The binder covers a surface of bacterial alkylmercury lyase built mostly from loops, where hydrophobic side chains alternate with exposed backbone and a few charged residues.

Target sequence: MTNPAQPTIPTSPATPAIEVLHVPDCPNLAPMLDRLREATDIPATTREVQTEADARALGMAGSPTLLINGVDPFALGTSGECSIACRLYRDENNQIVPAPSADQFRAALTRTTDPDESERL

The starting design is a 64-residue minibinder: QLEWKKFKTPIKIKDSQGDILEVVAVAKKSKNIFLIKFKDKNIPPIKINKLQLKALKKQGKLLQ

This is the structural model for those sequences.
């Protein structure tokens, strides 16, 4: 049985780790993955989260939640809402949607992979 | 063909920006797919599964 526990994949330190946390059978997972594929060629992994305790431990603020290098780029400082409930986003037109737009994903990826985005102070 | 069941009291939930939304009805679309309807008619119904529906009801009680 050849099962590499840790990927020795060609991800470089500059390539972000993209992970989507979701509940079992989440109906909004596929739409989010589709928009991620529109935004980036970087493959995303998925992780199933079943309990409120795991949601809190892994940082799932409702399903689905995107993590880029372990950070949720759509959290606005109102964290503490980690849960297995549905997660609702707002698009560029301020409309409630089940997943961000491809452009919102592109912007989030640019902010996370650009060292100048980091607070220097 | 969707049969909407209205909640006696709207269920309050938060969006990703912390704003409160009110869910006023739910309809079963299939075995494990439900649609939730919002008080704001500009928001189209959104799909959730049964696990998420239970969690949504629990979250709503905490926000009352």
């Amino acid at each position: 049985m050849t099962n590499p526990a840790q990927p020795t994949i060609p991800t470089s330190p500059a390539t972000p780790a993209i992970e989507v946390l979701h509940v079992p059978d989440c109906p909004n997972l596929a739409p989010m993955l589709d928009r991620l594929r529109e935004a980036t060629d970087i493959p995303a992994t998925t992780r199933e989260v079943q309990t409120e305790a795991d949601a809190r431990a892994l940082g799932m603020a409702g399903s689905p939640t995107l993590l880029i290098n372990g950070v949720d780029p759509f959290a606005l400082g109102t964290s503490g809402e980690c849960s297995i409930a549905c997660r609702l986003y707002r698009d560029e037109n301020n409309q409630i949607v089940p997943a961000p737009s491809a452009d919102q994903f592109r912007a989030a990826l640019t902010r996370t992979t650009d060292p100048d985005e980091s607070e220097r102070l | 063909q969707l049969e909407w069941k209205k909640f006696k009291t709207p269920i309050k939930i938060k969006d990703s920006q912390g704003d409160i939304l009110e869910v006023v009805a739910v309809a079963k679309k299939s075995k494990n797919i439900f649609l939730i309807k919002f008080k704001d008619k500009n928001i189209p119904p959104i799909k959730i599964n049964k696990l998420q529906l239970k969690a949504l009801k629990k979250q709503g009680k905490l926000l009352q």

The binder's helix and the loop before it lie against target Val23 to Pro27 and Ile84 to Cys86. Its strands cover target Leu88 and Ile96 and form salt bridges with Glu81 and Arg90. All the structures and binding effects here are computed, and none is measured.

The first step changes leucine 56 to methionine in the binder's helix, and the predicted effect is positive. Leucine only grazes target Ala85, and methionine has no lasting contact with the target, so the contacts do not explain the gain. Met56 enters the working design, the best so far and the basis for each new replacement.

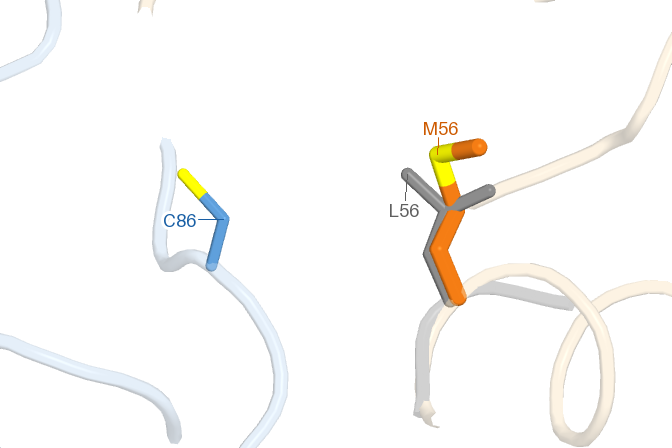
Leucine 56 to methionine near target Cys86, with the old side chain gray, the new one orange and the target blue. Here and below, any dashes link polar atoms that lie close in one sampled model; the text follows the consensus of the predictions, so the two can differ.

Changing leucine 51 to methionine, also in the helix, leaves predicted affinity about the same. Methionine keeps leucine's contacts with target Val23 and Ile84 and reaches Pro24 and Gln50, while binder Gln52 loses touch with target Ala85. These shifts may offset each other, and Leu51 stays.

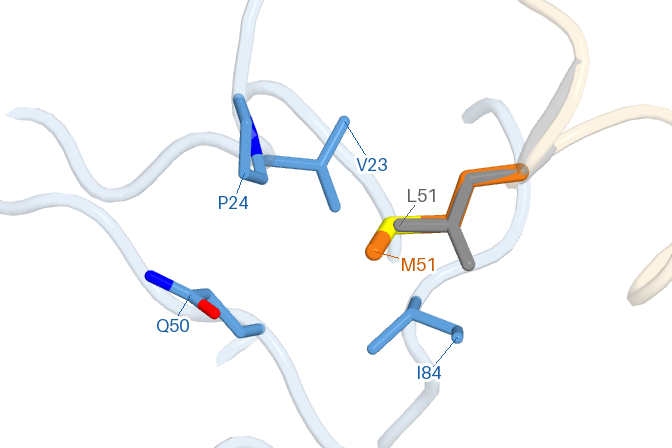
Leucine 51 to methionine, with target Val23, Pro24, Gln50 and Ile84.

In the fourth strand, isoleucine 48 to leucine has a neutral predicted effect. Either isomer rests against target Cys86. Elsewhere, binder Ile13 meets target Leu88 and binder Gln59 hydrogen-bonds to target Ser83, but binder Ile33 leaves target Pro27. The replacement is not kept.

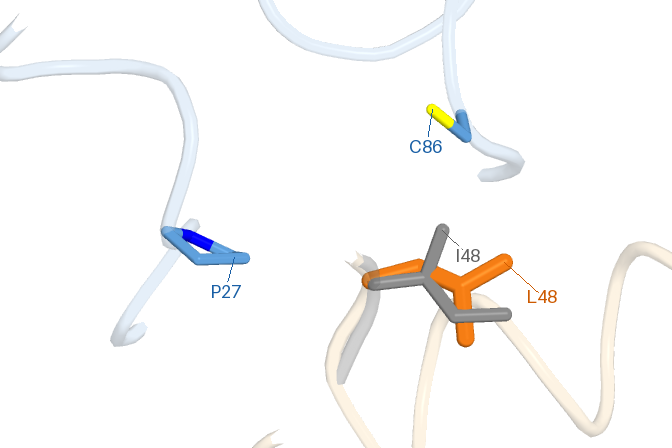
Isoleucine 48 to leucine, with target Pro27 and Cys86.

Alanine 55 to threonine, in the helix, is predicted neither to strengthen nor to weaken binding. Both residues lie against target Ile84 and Ala85, so there seems to be room for a slightly larger group. The bond from binder Gln59 to target Ser83 appears, binder Gln52 loses target Ala85, and the working design keeps alanine.

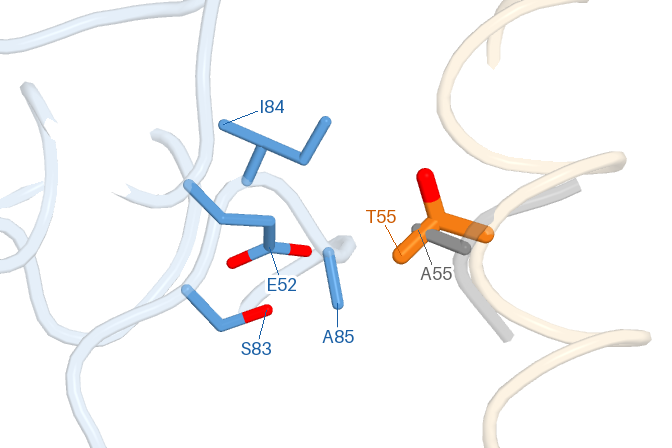
Alanine 55 to threonine, with target Glu52, Ser83, Ile84 and Ala85.

The next step takes glycine 18 to leucine in the second strand, and predicted affinity holds level. Glycine has no stable partner on the target, and leucine merely brushes target Leu76, probably burying too little surface to matter. Gly18 remains.

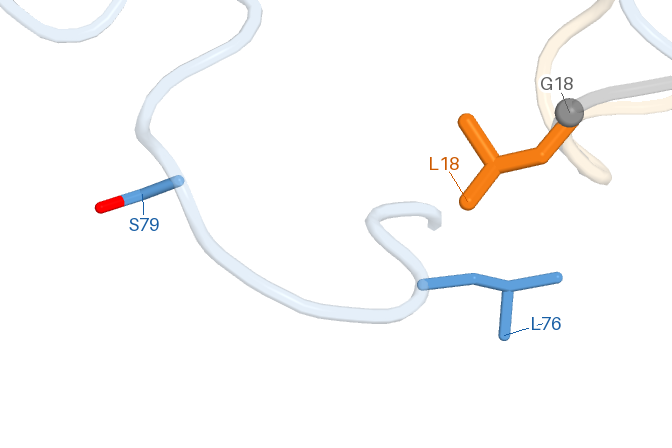
Glycine 18 to leucine, with target Leu76 and Ser79.

For serine 16 to methionine, in the loop between the first two strands, the predicted effect is neutral. Serine hydrogen-bonds to the backbone of target Leu88 through both its main chain and its hydroxyl. Methionine trades these bonds for a backbone bond to target Ser79 and contact with Arg87. Binder Gln17 also gains a bond to target Arg90, and binder Ile13 takes over from Ile46 in touching target Leu88. The exchange appears even and is not carried forward.

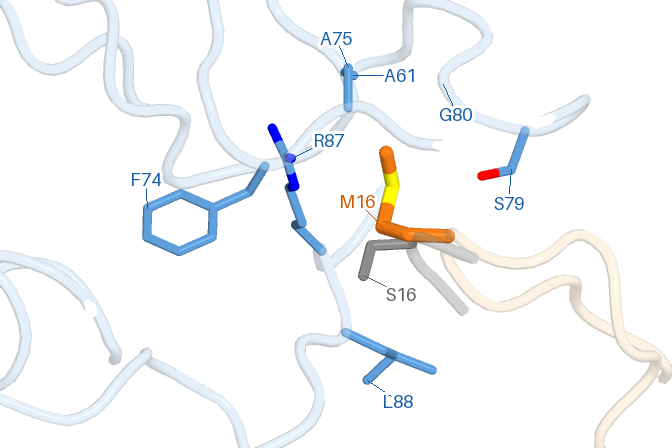
Serine 16 to methionine, with target residues including Phe74, Ser79, Arg87 and Leu88.

Glycine 18 to proline is predicted to weaken binding. Neither residue holds a contact with the target, so the cause may lie within the binder. Since leucine is tolerated here, proline's restricted backbone and missing amide hydrogen plausibly suit this strand poorly. Glycine stays.

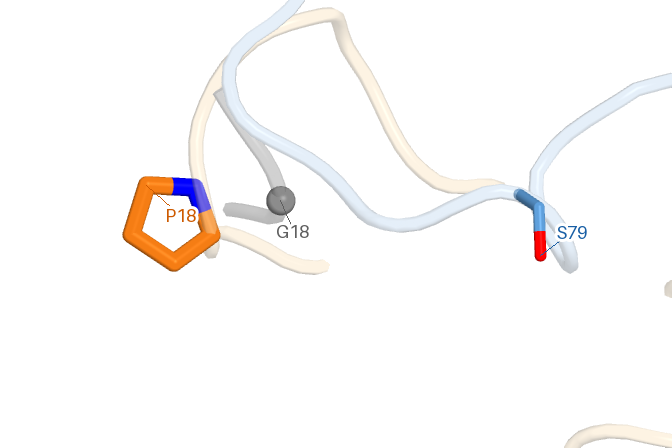
Glycine 18 to proline, with target Ser79.

With glutamine 52 to asparagine, in the helix, predicted affinity decreases sharply. Glutamine fits against target Val23, Ala85 and Cys86. Asparagine, one methylene shorter, keeps the latter two and bonds to the backbone of target Ile84, but no longer reaches Val23. Binder Leu51 shifts from target Val23 and Ile84 to Pro24, and binder Asn49 loses its bond to the target Asp25 backbone. The shorter amide seems to unseat its neighbours, and Gln52 is retained.

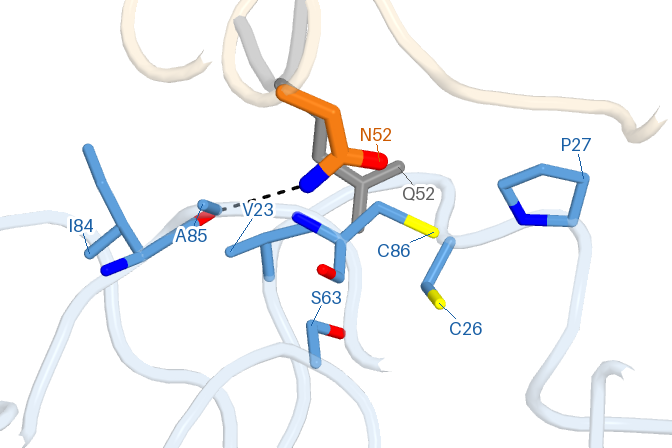
Glutamine 52 to asparagine, with target residues including Val23, Ile84, Ala85 and Cys86.

Isoleucine 46 to arginine, in the fourth strand, has a strongly negative predicted effect. Arginine still touches target Leu88, as isoleucine does, and adds a hydrogen bond to the backbone of target Ile96, so lost contacts are not the explanation. A likely cost is burying a charge in a hydrophobic patch. The working design keeps Ile46.

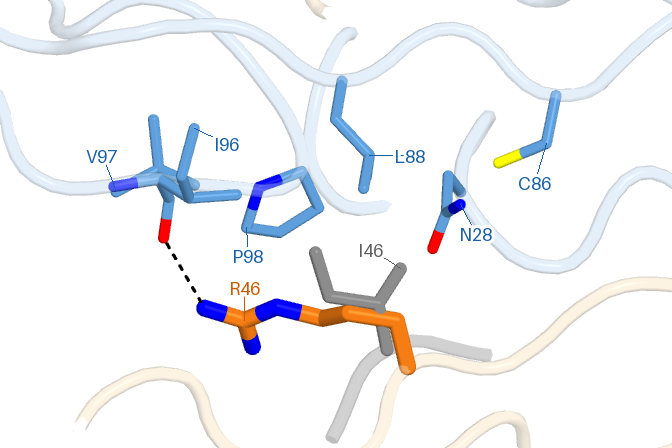
Isoleucine 46 to arginine, with target residues including Leu88, Ile96 and Pro98.

In the loop before the helix, asparagine 49 to leucine is predicted to weaken binding greatly. Asparagine hydrogen-bonds to the backbone of target Pro24 and Asp25. Leucine lies against Asp25 and Pro27, but its side chain cannot make those bonds. The helix loses contacts too: binder Leu51 and Gln52 leave target Val23, and binder Ala55 leaves target Ile84. Asn49, which may help position the helix, stays.

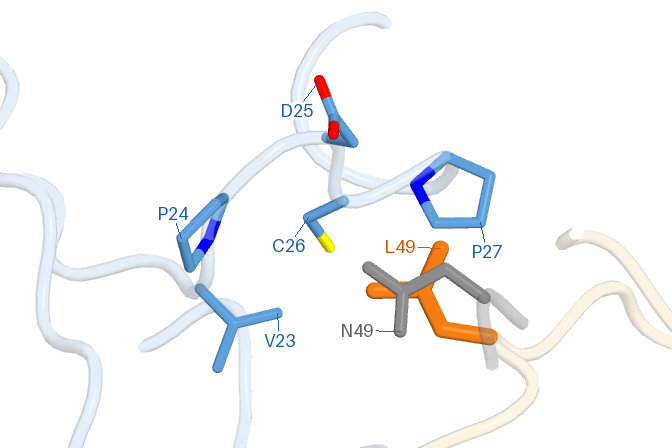
Asparagine 49 to leucine, with target Val23 through Pro27.

Asparagine 49 to arginine brings a large decrease in predicted affinity. Arginine keeps the bond to the target Pro24 backbone, touches Asp25 and Pro27, and forms a salt bridge with Asp25, but lacks the bond to that residue's backbone. Together with the leucine result, this suggests that the site favors a compact amide able to engage both backbone groups. Asparagine is kept.

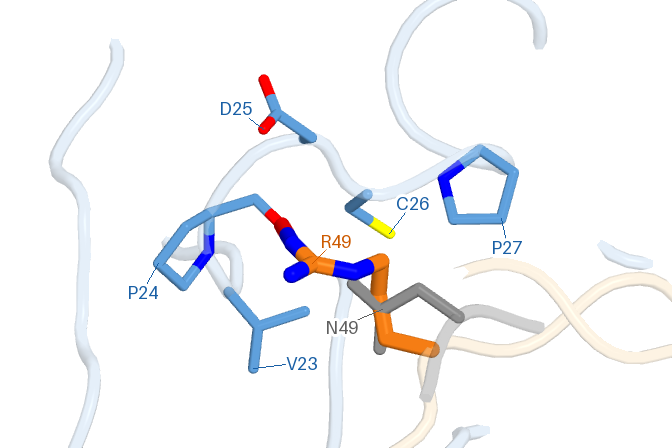
Asparagine 49 to arginine, with target Val23 through Pro27.

Back in the helix, the predicted effect of glutamine 52 to arginine is strongly negative. Arginine cannot be placed reliably, so its contacts are unknown. A long, charged side chain may be hard to accommodate where glutamine meets target Val23, Ala85 and Cys86. The replacement is dropped.

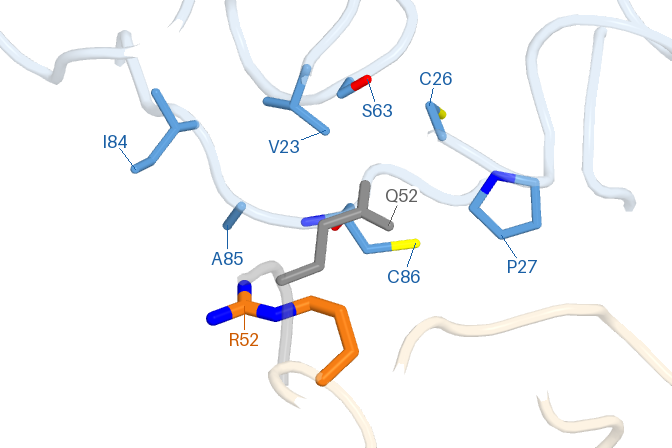
Glutamine 52 to arginine, with target residues including Val23, Ser63, Ala85 and Cys86.

Isoleucine 48 to valine leaves predicted affinity essentially unchanged. Though a carbon smaller, valine still reaches target Cys86 from the fourth strand, and binder Ile13 picks up target Leu88. The exact aliphatic shape seems to matter little here, and Ile48 remains.

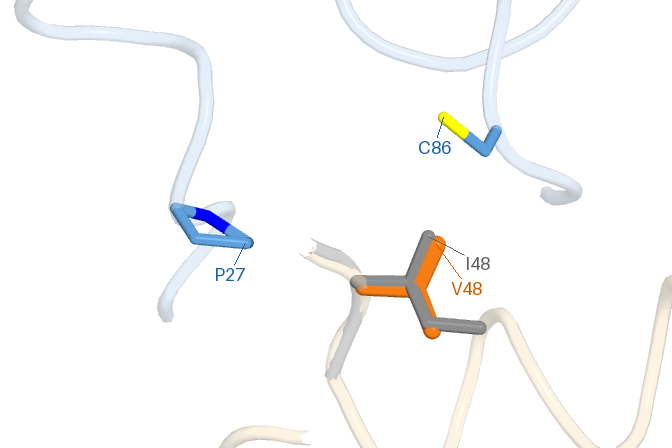
Isoleucine 48 to valine, with target Pro27 and Cys86.

Glutamine 52 to tyrosine is predicted to weaken binding severely. The modelled position of tyrosine is too uncertain to assign contacts. Its rigid ring may not fit the space glutamine occupies between target Val23 and Cys86, and the working design is unchanged.

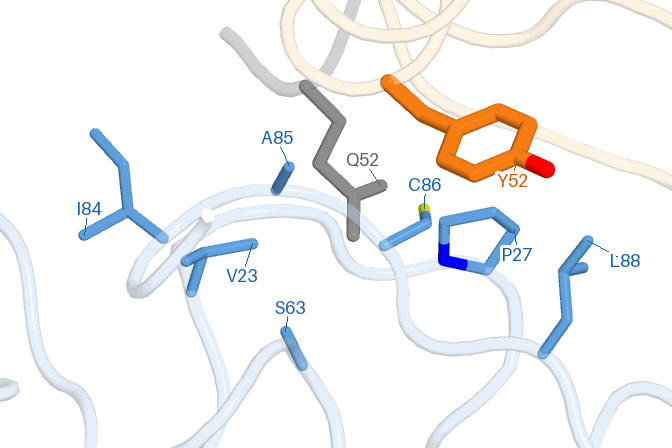
Glutamine 52 to tyrosine, with target residues including Val23, Ala85, Cys86 and Leu88.

On changing glutamine 52 to isoleucine, predicted affinity decreases steeply. Isoleucine has no dependable placement to compare with glutamine's. Because shorter, longer, aromatic and branched side chains all fare badly, the site probably depends on glutamine's combination of reach, slenderness and a neutral polar tip. Gln52 stays.

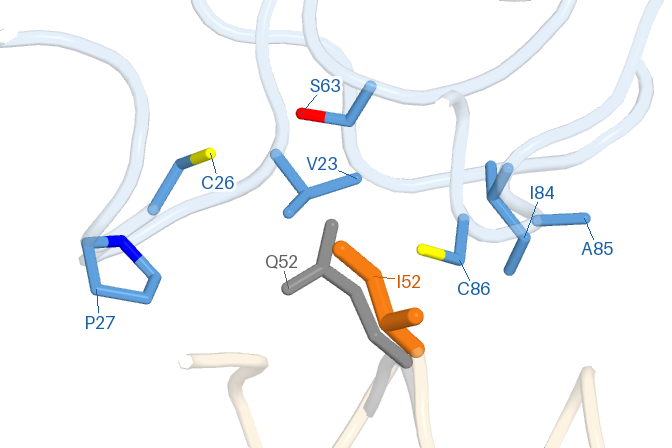
Glutamine 52 to isoleucine, with target residues including Val23, Ile84, Ala85 and Cys86.

Serine 16 to histidine, in the loop after the first strand, is predicted to strengthen binding. Histidine gives up the hydroxyl's bond but, unlike methionine, preserves the main-chain bond with target Leu88. It also settles against target Phe74, Tyr89 and Arg90 and hydrogen-bonds to the Arg90 backbone, while binder Ile13 and Asp15 close onto target Leu88. The gain plausibly comes from adding a polar ring without disturbing the backbone pairing. His16 joins the working design.

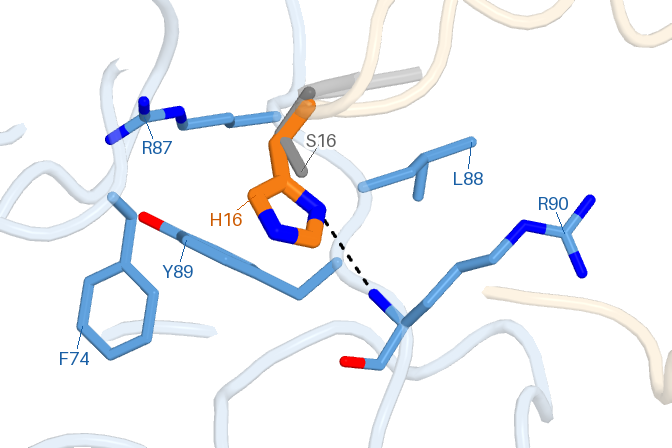
Serine 16 to histidine, with target Phe74, Arg87, Leu88, Tyr89 and Arg90.

The best design overall combines leucine 56 to methionine with serine 16 to histidine. Its predicted affinity is much higher than the starting design's, and its interface is modelled with confidence.

Final sequence: QLEWKKFKTPIKIKDHQGDILEVVAVAKKSKNIFLIKFKDKNIPPIKINKLQLKAMKKQGKLLQ

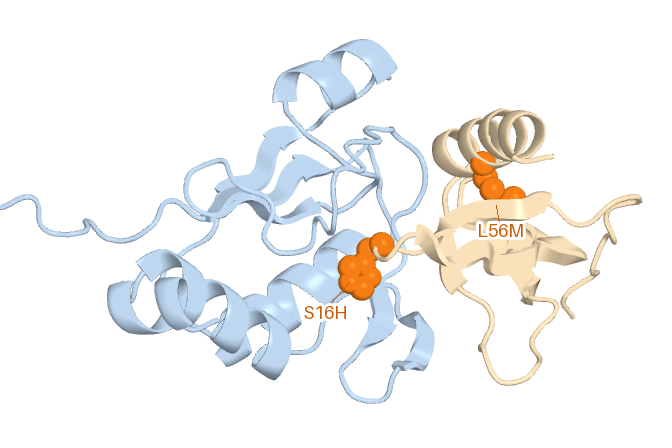
The whole final complex, with the target pale blue, the binder pale orange and the changed side chains, His16 and Met56, as orange spheres.

Against this target, the predictions favor a binder anchored in two regions. In one, binder Asn49 bonds to the backbone of target Pro24 and Asp25, and binder Gln52 fits among target Val23, Ala85 and Cys86. Both positions favor neutral amides over every alternative tried, and at 52 the length matters too. In the other, binder His16 pairs with the target Leu88 backbone and contacts Phe74, Tyr89 and Arg90, while hydrophobic binder residues Ile13, Phe38 and Ile46 gather around target Leu88.

Binder positions 48, 51 and 55 accept modest changes in shape, and methionine is favored over leucine at 56 for reasons the contacts do not show. The predictions argue against proline at 18, arginine at 46, and giving up either amide at 49 or 52, even in return for a new hydrogen bond or salt bridge.